Engineer: The target is a BlaI/MecI/CopY family transcriptional regulator from Bacillota: MGDAKLGLVETHFAEIIWAHEPIGSRELAEICSRELNWKRPTTYNVLRKLCEKGIFQNVKGVVSSVLSREEYYGMQGEEFVEEAFRGSLPAFIAAFTSRKQLSDKEIAEIMNIINGEKG

The starting antibody Fv is: VH: QITLKESGPTLVKPTQTLTLTCTVSGFSLTSNDVNWIRQPPGKALEWLGVIFSSGYKSYNAAFMSRLTITKDNSKNQVVLTMNNMDPVDTATYYCARADEESEMGVFGYWGQGTLVTVSS VL: DIQMTQSPSSLSASVGDRVTITCKASQDIDKYLAWYQQKPGKAPKLLIYDASKRHTGVPDRFSGSGYGTDFTFTISSLQPEDIATYFCQQDVDPGLTFGQGTKLEIK

Predicted starting complex, target first:
């Protein structure tokens, strides 16, 4: 799972896939030619690499995510909390709120999320 | 069974607009791309363009100023429109679909083709 | 656009001969090259994709090789039914391009 981390250029490519999936690999290459200025071999090689990492899949030329965008960034956040706060989400929240005050609306929304996950 | 069939006029006059229809069967236009390819007599194949399952289109730069591809998913039809025809546009016109075995854009399914002659 | 140049433009060979056709791309196309057979009055038939992979149902006598810019198509033992024009095709550029074809005839 450490190998699932994306570099900067790979992240831009992943954002394109998450925005357009499910998408044919040839159509994906067309978008990447326009937006990233990539030739098709580059797109296919990077796609293959990210499929090998388990982030995306290519089934008969149709590309889709294995990790949703939310799942990927959730995993990155979890890793950050583990590394910087010894896995303590309360410690991270305490540090975050010491610099930015949560509004009553934000607190209510967070509580709803936490309580909904128990349900 | 997957099939594609081109239909439309076989004779057009210079400056007229060509309209060809590709009728497909055995697959859905909502999950498959359709390409147009032509072959002038005795010459190489020329890729004209594609309409993707999403409806996005990509055209050969040499033809894009006078070429339009549209589709109707419910009628299983893909339509090629090519303006300002010239005798050099005389060719057999094919519609084609990608092969399932390959991840590259190679054409495993072709229509029989229709010869379009452009002459006065 | 990536230009695909085939050699030779035509050839005659005897049944049983080994036939070799080459295709050169004007730019690096990795392995993304296909070979087609086209008989008179018919649509092309896909034979080889990814430079060297035979399509299902294609006889073993047909093979392809190459990478980058230089590609080779071989018929190991020519058969009478192999009279056709053979084309290469690339899928690297947003626009696809085909070679001009090689017309193969039996002596």
């Amino acid at each position: 799972m450490g190998d699932a981390k994306l570099g900067l250029v790979e992240t831009h490519f992943a954002e394109i896939i998450w925005a357009h999936e499910p998408i044919g690999s040839r159509e994906l290459a067309e978008i990447c030619s326009r937006e990233l200025n990539w030739k098709r071999p580059t797109t296919y090689n990077v796609l293959r690499k990210l499929c090998e990492k388990g982030i995306f899949q290519n089934v008969k030329g149709v590309v889709s995510s294995v990790l949703s965008r939310e799942e990927y960034y959730g995993m990155q956040g979890e890793e950050f909390v583990e590394e910087a706060f010894r896995g303590s989400l309360p410690a991270f929240i305490a540090a975050f709120t010491s610099r930015k005050q949560l509004s009553d609306k934000e607190i209510a929304e967070i509580m709803n999320i936490i309580n909904g996950e128990k349900g | 069974q997957i099939t594609l069939k081109e239909s439309g006029p076989t004779l057009v006059k210079p400056t007229q607009t060509l309209t060809l229809t590709c009728t497909v069967s055995g697959f859905s236009l909502t999950s498959n791309d359709v390409n147009w390819i032509r072959q002038p007599p005795g010459k190489a194949l020329e890729w004209l363009g594609v309409i993707f399952s999403s409806g996005y289109k990509s055209y050969n730069a040499a033809f894009m100023s006078r070429l339009t591809i549209t589709k109707d998913n419910s009628k299983n039809q893909v339509v090629l429109t090519m303006n300002n025809m010239d005798p050099v546009d005389t060719a057999t016109y094919y519609c084609a679909r990608a092969d399932e075995e390959s991840e590259m854009g190679v054409f495993g399914y072709w229509g029989q083709g229709t010869l379009v002659t452009v002459s006065s | 656009d990536i230009q695909m140049t085939q050699s030779p433009s035509s050839l005659s060979a005897s049944v049983g001969d080994r036939v070799t056709i080459t295709c050169k791309a004007s730019q690096d196309i990795d392995k993304y090259l296909a070979w087609y057979q086209q008989k008179p009055g018919k649509a092309p038939k896909l034979l080889i994709y990814d430079a060297s992979k035979r399509h299902t149902g294609v006889p073993d006598r047909f093979s392809g090789s190459g990478y980058g810019t230089d590609f080779t198509f071989t018929i190991s033992s020519l058969q009478p039914e192999d009279i056709a024009t053979y084309f290469c095709q690339q899928d690297v550029d947003p626009g696809l391009t085909f070679g001009q074809g090689t017309k193969l005839e039996i002596k």

Analyst: Every structure discussed here, and every gain, loss or tie, is computed rather than measured.

Engineer: With each chain numbered sequentially, H: and L: marking the antibody's heavy and light chains, and target residues unprefixed, what is the verdict on H:Y56P?

Analyst: Predicted to be detrimental, so the start remains the reference, our best design so far. Neither has a reliable pose, so contacts cannot explain this. Proline removes an aromatic ring and may distort CDR-H2.

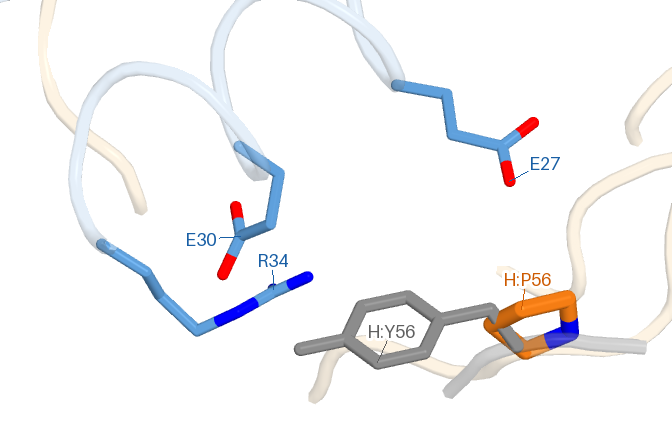
H:Y56P is shown with target E27, E30 and R34, with the old side chain gray, the new one orange and target residues blue. These views use one predicted model apiece and draw its polar contacts as dashes; the description keeps to bonds found in a majority of the models.

Engineer: What's the binding verdict on L:V92Y?

Analyst: Unfavorable: weaker predicted binding, and the reference stands. The pose is still uncertain, leaving it unclear what the larger side chain meets from CDR-L3.

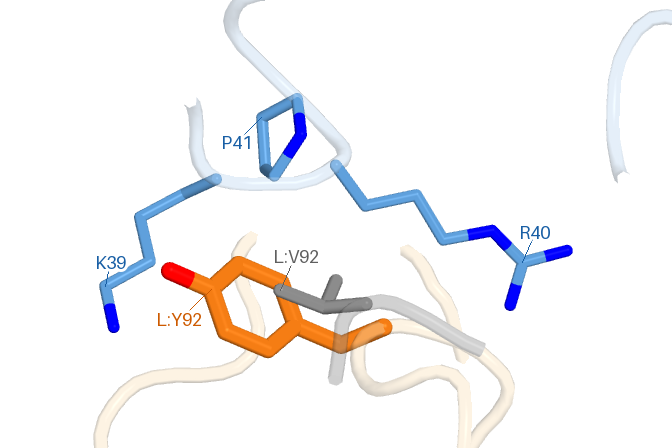
L:V92Y is shown with target K39, R40 and P41.

Engineer: Is H:N35Y+H:D99L expected to keep, gain or lose binding?

Analyst: Likely to gain binding, by a wide margin, and this becomes the reference. A credible pose now appears. H:Y35 in CDR-H1 grazes target R26, while H:L99 in CDR-H3 makes a backbone hydrogen bond with it. The more hydrophobic pair may settle the loops, but neither substitution can be credited alone.

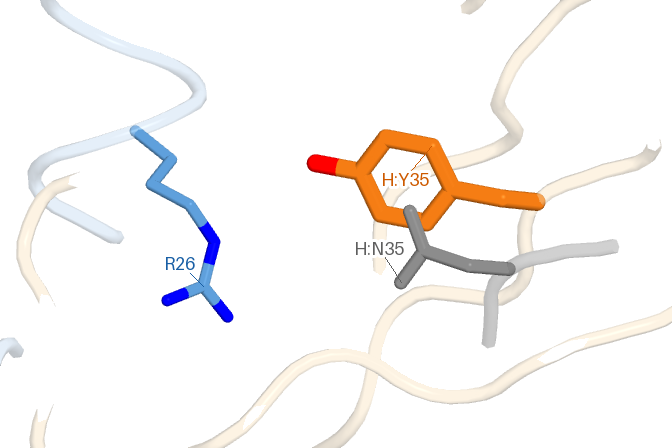
H:N35Y is shown with target R26.

Engineer: Is H:S58N tolerated without loss of affinity?

Analyst: No, predicted affinity falls, so serine stays. Both side chains lie against target E30 and hydrogen-bond to it, so the contacts do not explain the loss at this CDR-H2 position.

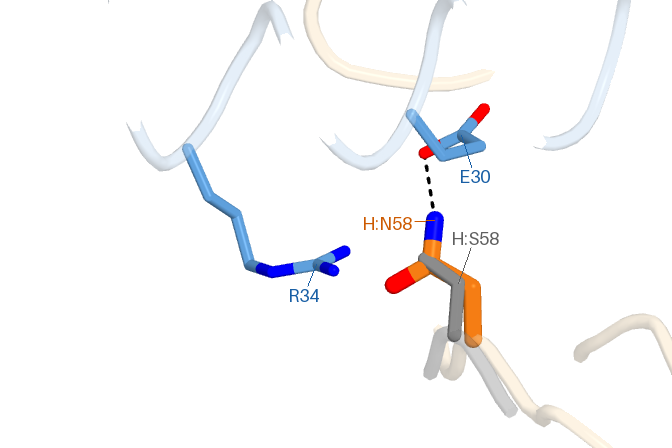
H:S58N is shown with target E30 and R34.

Engineer: Sort H:S54I into one of three bins: stronger binder, weaker binder, or no change.

Analyst: Weaker binder, as modelled, and it is dropped. H:S54 in CDR-H2 hydrogen-bonds to target E27. Isoleucine has no hydroxyl to offer, and it meets V9 and W38 in a different pose. The polar contact may help hold the reference's orientation.

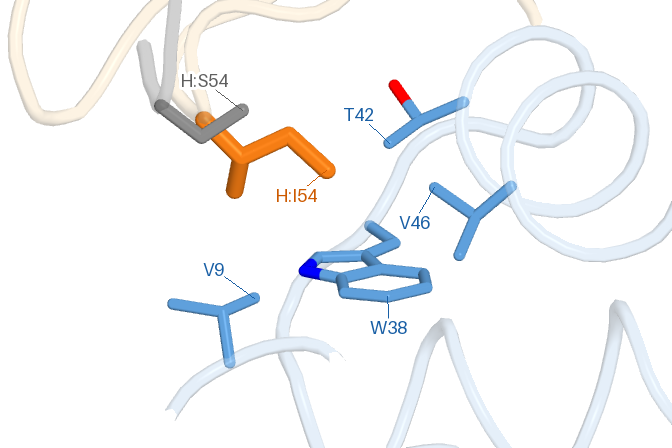
H:S54I is shown with target V9, W38, T42 and V46, with the old binder laid onto the new pose.

Engineer: Verdict on H:S102D?

Analyst: Strongly detrimental in the prediction, so the reference holds. H:S102 in CDR-H3 makes a backbone hydrogen bond with target R26, whereas the variant cannot be placed reliably. Another charge in an already acidic loop may disturb its shape.

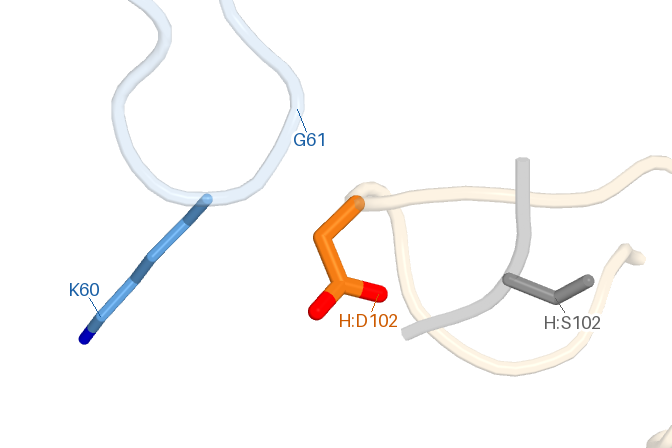
H:S102D is shown with target K60 and G61, with the variant laid onto the earlier design's pose.

Engineer: What's the binding verdict on L:D91N?

Analyst: Unfavorable: much weaker computed binding, so aspartate stays. L:D91 in CDR-L3 rests against target R40 and forms a salt bridge with it. Neutral asparagine retains only the backbone hydrogen bond, suggesting that the charge matters. Elsewhere, H:M104 gains contact with R40 and Y44, but H:E103 loses its salt bridge to R48, L:D30 its packing against P41, and L:Y32 its packing against Y44.

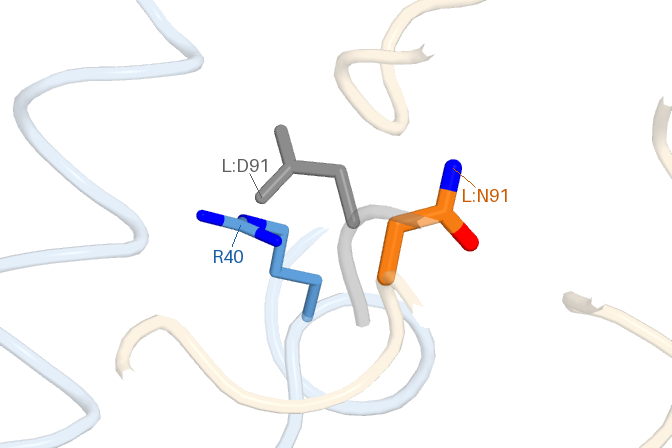
L:D91N is shown with target R40.

Engineer: Should we expect H:F52D to keep, gain or lose binding?

Analyst: Likely to lose binding, heavily, and it is set aside. The H:F52 ring in CDR-H2 lies across the target's helical residues R26, E27 and E30. With aspartate, no dependable pose emerges. Plausibly it both removes that broad surface and repels the two glutamates.

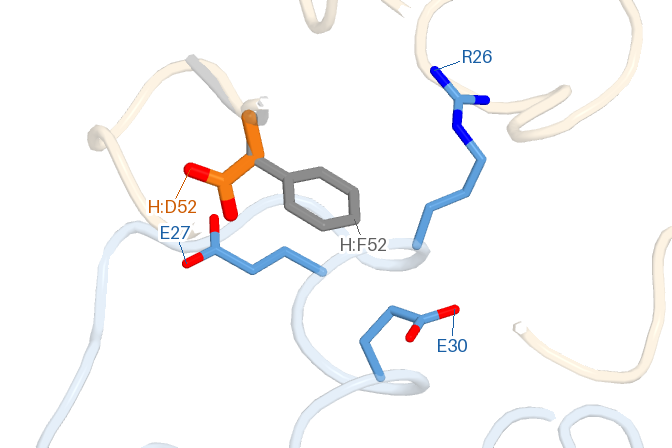
H:F52D is shown with target R26, E27 and E30, with the variant laid onto the earlier design's pose.

Engineer: Is H:D33E tolerated without loss of affinity?

Analyst: Yes, and predicted affinity even improves, making this the reference. Either acid at this CDR-H1 position forms a salt bridge with target R26. Glutamate's extra methylene may allow better geometry, though the contacts alone show no difference.

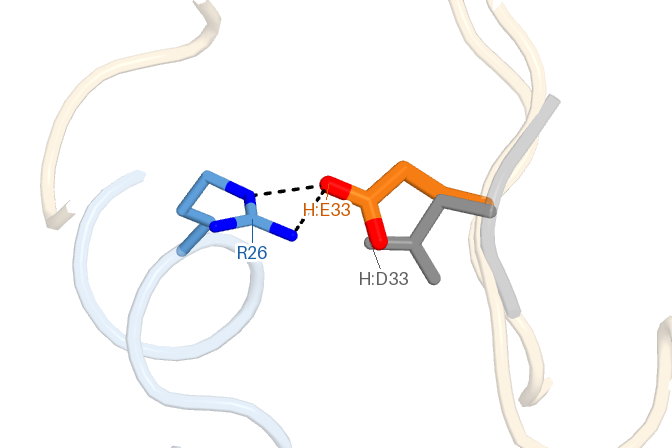
H:D33E is shown with target R26.

Engineer: Which bin for L:V92G: stronger binder, weaker binder, or no change?

Analyst: No real change is predicted, so valine stays. Glycine gives up packing against target K39 and P41, and H:Y56 loses its packing against R34. The hydrogen bond between this CDR-L3 backbone and that of R40 survives, and may matter more than the side chain. That does not make the position unrestricted, since tyrosine fares worse in the starting design.

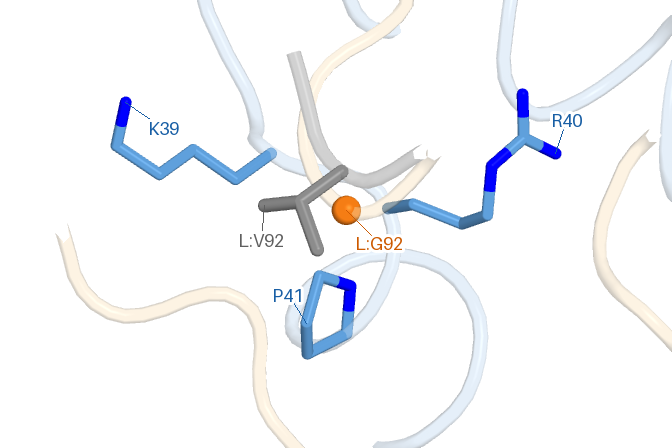
L:V92G is shown with target K39, R40 and P41.

Engineer: Verdict on H:F52H+H:A98W?

Analyst: Predicted to be highly detrimental, and neither is kept. In the reference, H:F52 covers target R26, E27 and E30, while H:A98 in CDR-H3 just brushes R26. The variant sits differently, with H:H52 touching and hydrogen-bonding to T42, and H:W98 against K39 and P41. Either substitution, or both, could be responsible.

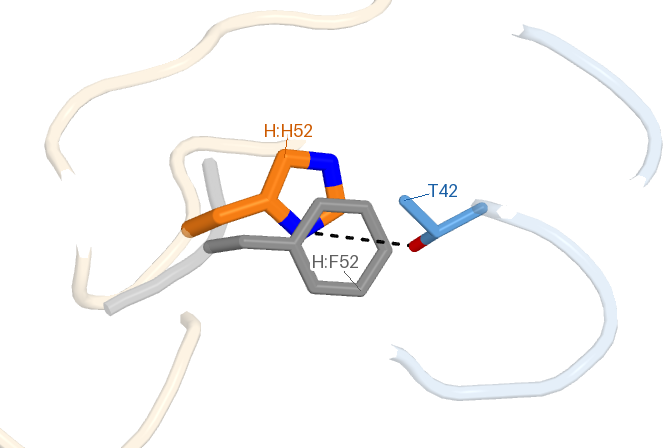
H:F52H is shown with target T42, with the old binder laid onto the new pose.

Engineer: What's the binding verdict on L:D93L?

Analyst: Favorable: stronger predicted binding, and it becomes the reference. The CDR-L3 aspartate hardly reaches target K39. Leucine nestles against A29, E30, S33 and R40 and makes a backbone hydrogen bond with K39. A nonpolar side chain probably fills this patch without bringing a negative charge toward E30. R40 also gains a backbone hydrogen bond with H:E103 and packing from L:Y32, while losing packing from L:D91.

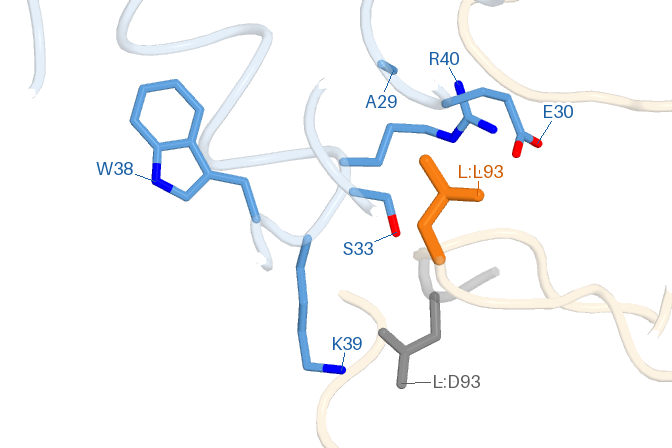
L:D93L is shown with target A29, E30, S33, W38, K39 and R40.

Engineer: Is H:G105F expected to keep, gain or lose binding?

Analyst: Likely to lose binding, so glycine stays. H:G105 in CDR-H3 only skims target R26 and R40. Phenylalanine presses against R26 and E30, and L:D91 no longer sits near the like-charged E30. Those changes look helpful and do not explain the loss. The loop may need glycine's flexibility or small size.

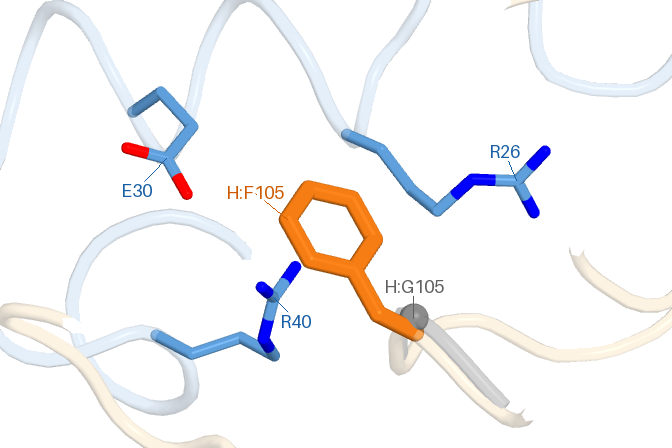
H:G105F is shown with target R26, E30 and R40.

Engineer: Is H:Y56F tolerated without loss of affinity?

Analyst: Yes, with modelled affinity about unchanged, and the reference keeps tyrosine. H:Y56 lies against target E27, I31 and R34 and hydrogen-bonds to R34. Phenylalanine loses that bond but covers E30, I31 and R34, suggesting that the ring matters more than the hydroxyl.

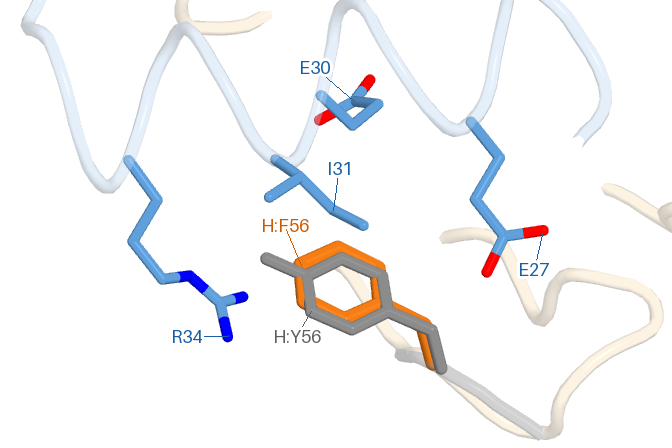
H:Y56F is shown with target E27, E30, I31 and R34.

Engineer: Sort H:E103D: stronger binder, weaker binder, or no change.

Analyst: Essentially no change in predicted binding, so glutamate remains. Both acids at this CDR-H3 position touch target Y44 and make backbone hydrogen bonds with R40 and Y44. Those contacts apparently tolerate a shorter side chain.

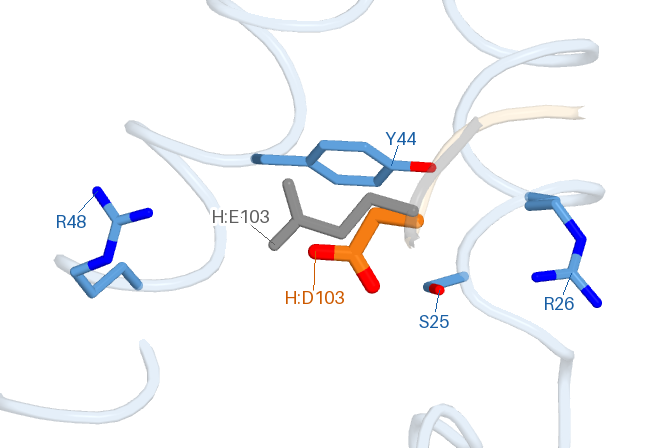
H:E103D is shown with target S25, R26, Y44 and R48.

Engineer: Verdict on H:F52Q?

Analyst: Severely detrimental, as computed, so phenylalanine stays. Glutamine keeps packing against target E27 but loses R26 and E30. Since a neutral replacement also fares badly, the aspartate result probably reflects the missing ring and not just charge.

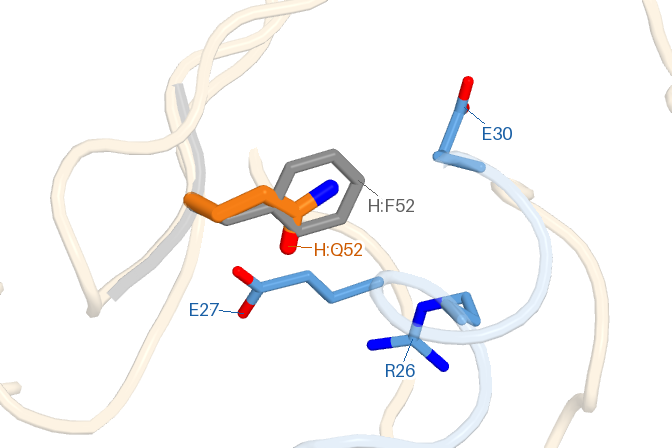
H:F52Q is shown with target R26, E27 and E30.

Engineer: What's the binding verdict on L:D91E?

Analyst: Unfavorable: far weaker predicted binding, and the reference stands. Glutamate keeps the charge but loses the salt bridge and backbone hydrogen bond with target R40, leaving only a glancing contact. H:Y56 also loses R34 and L:D30 loses P41. New contacts from H:S58 to E30 and R34, and from H:A98 to R26, do not appear to compensate. Together with L:D91N, this suggests that both charge and length matter.

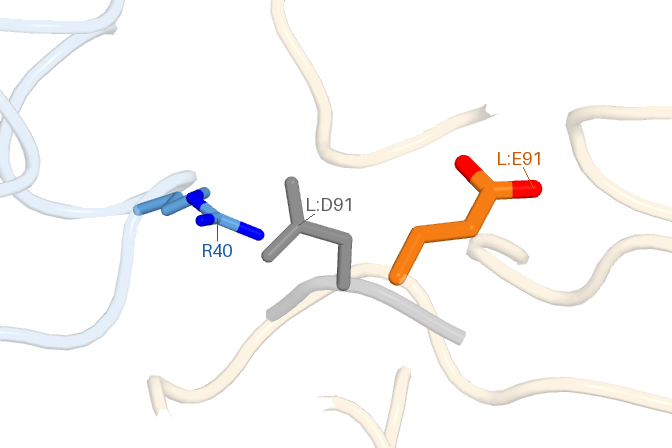
L:D91E is shown with target R40.

Engineer: Which design is best overall?

Analyst: The one carrying H:D33E+H:N35Y+H:D99L+L:D93L, predicted to bind far better than the start and with a confidently modelled interface: VH: QITLKESGPTLVKPTQTLTLTCTVSGFSLTSNEVYWIRQPPGKALEWLGVIFSSGYKSYNAAFMSRLTITKDNSKNQVVLTMNNMDPVDTATYYCARALEESEMGVFGYWGQGTLVTVSS VL: DIQMTQSPSSLSASVGDRVTITCKASQDIDKYLAWYQQKPGKAPKLLIYDASKRHTGVPDRFSGSGYGTDFTFTISSLQPEDIATYFCQQDVLPGLTFGQGTKLEIK

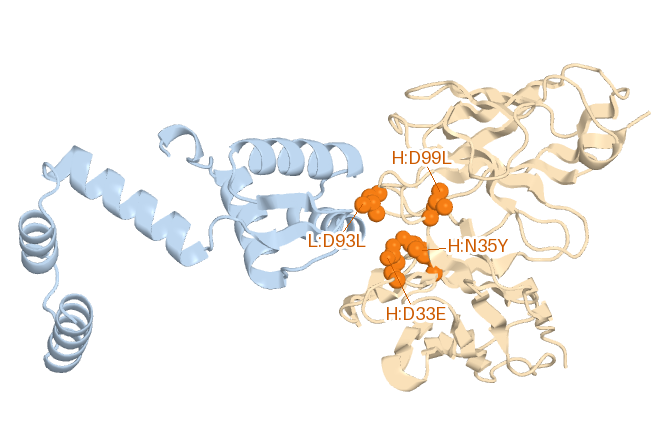
The whole final complex is shown with the target pale blue, the binder pale orange and the side chains that differ from the start as orange spheres.

Engineer: What does this target want from a binder?

Analyst: The predictions favor an acid of suitable length for each of two target arginines: H:E33 for R26 and L:D91 for R40. Against the helical surface, they favor phenylalanine at H:52, an aromatic ring at H:56 and leucine at L:93, with serines at H:54 and H:58 hydrogen-bonding to E27 and E30. H:Y35 and H:L99 are favored as a pair.

Backbone hydrogen bonds at H:S102, H:E103 and L:V92, and CDR-L1 packing around P41 and Y44, complete the modelled interface. Aspartate is tolerated at H:103 and glycine at L:92. The predictions argue against replacing H:F52, neutralizing or lengthening L:D91, enlarging H:S54 or H:S58, and placing aspartate at H:102, proline at H:56, or a bulky ring at H:105 or L:92.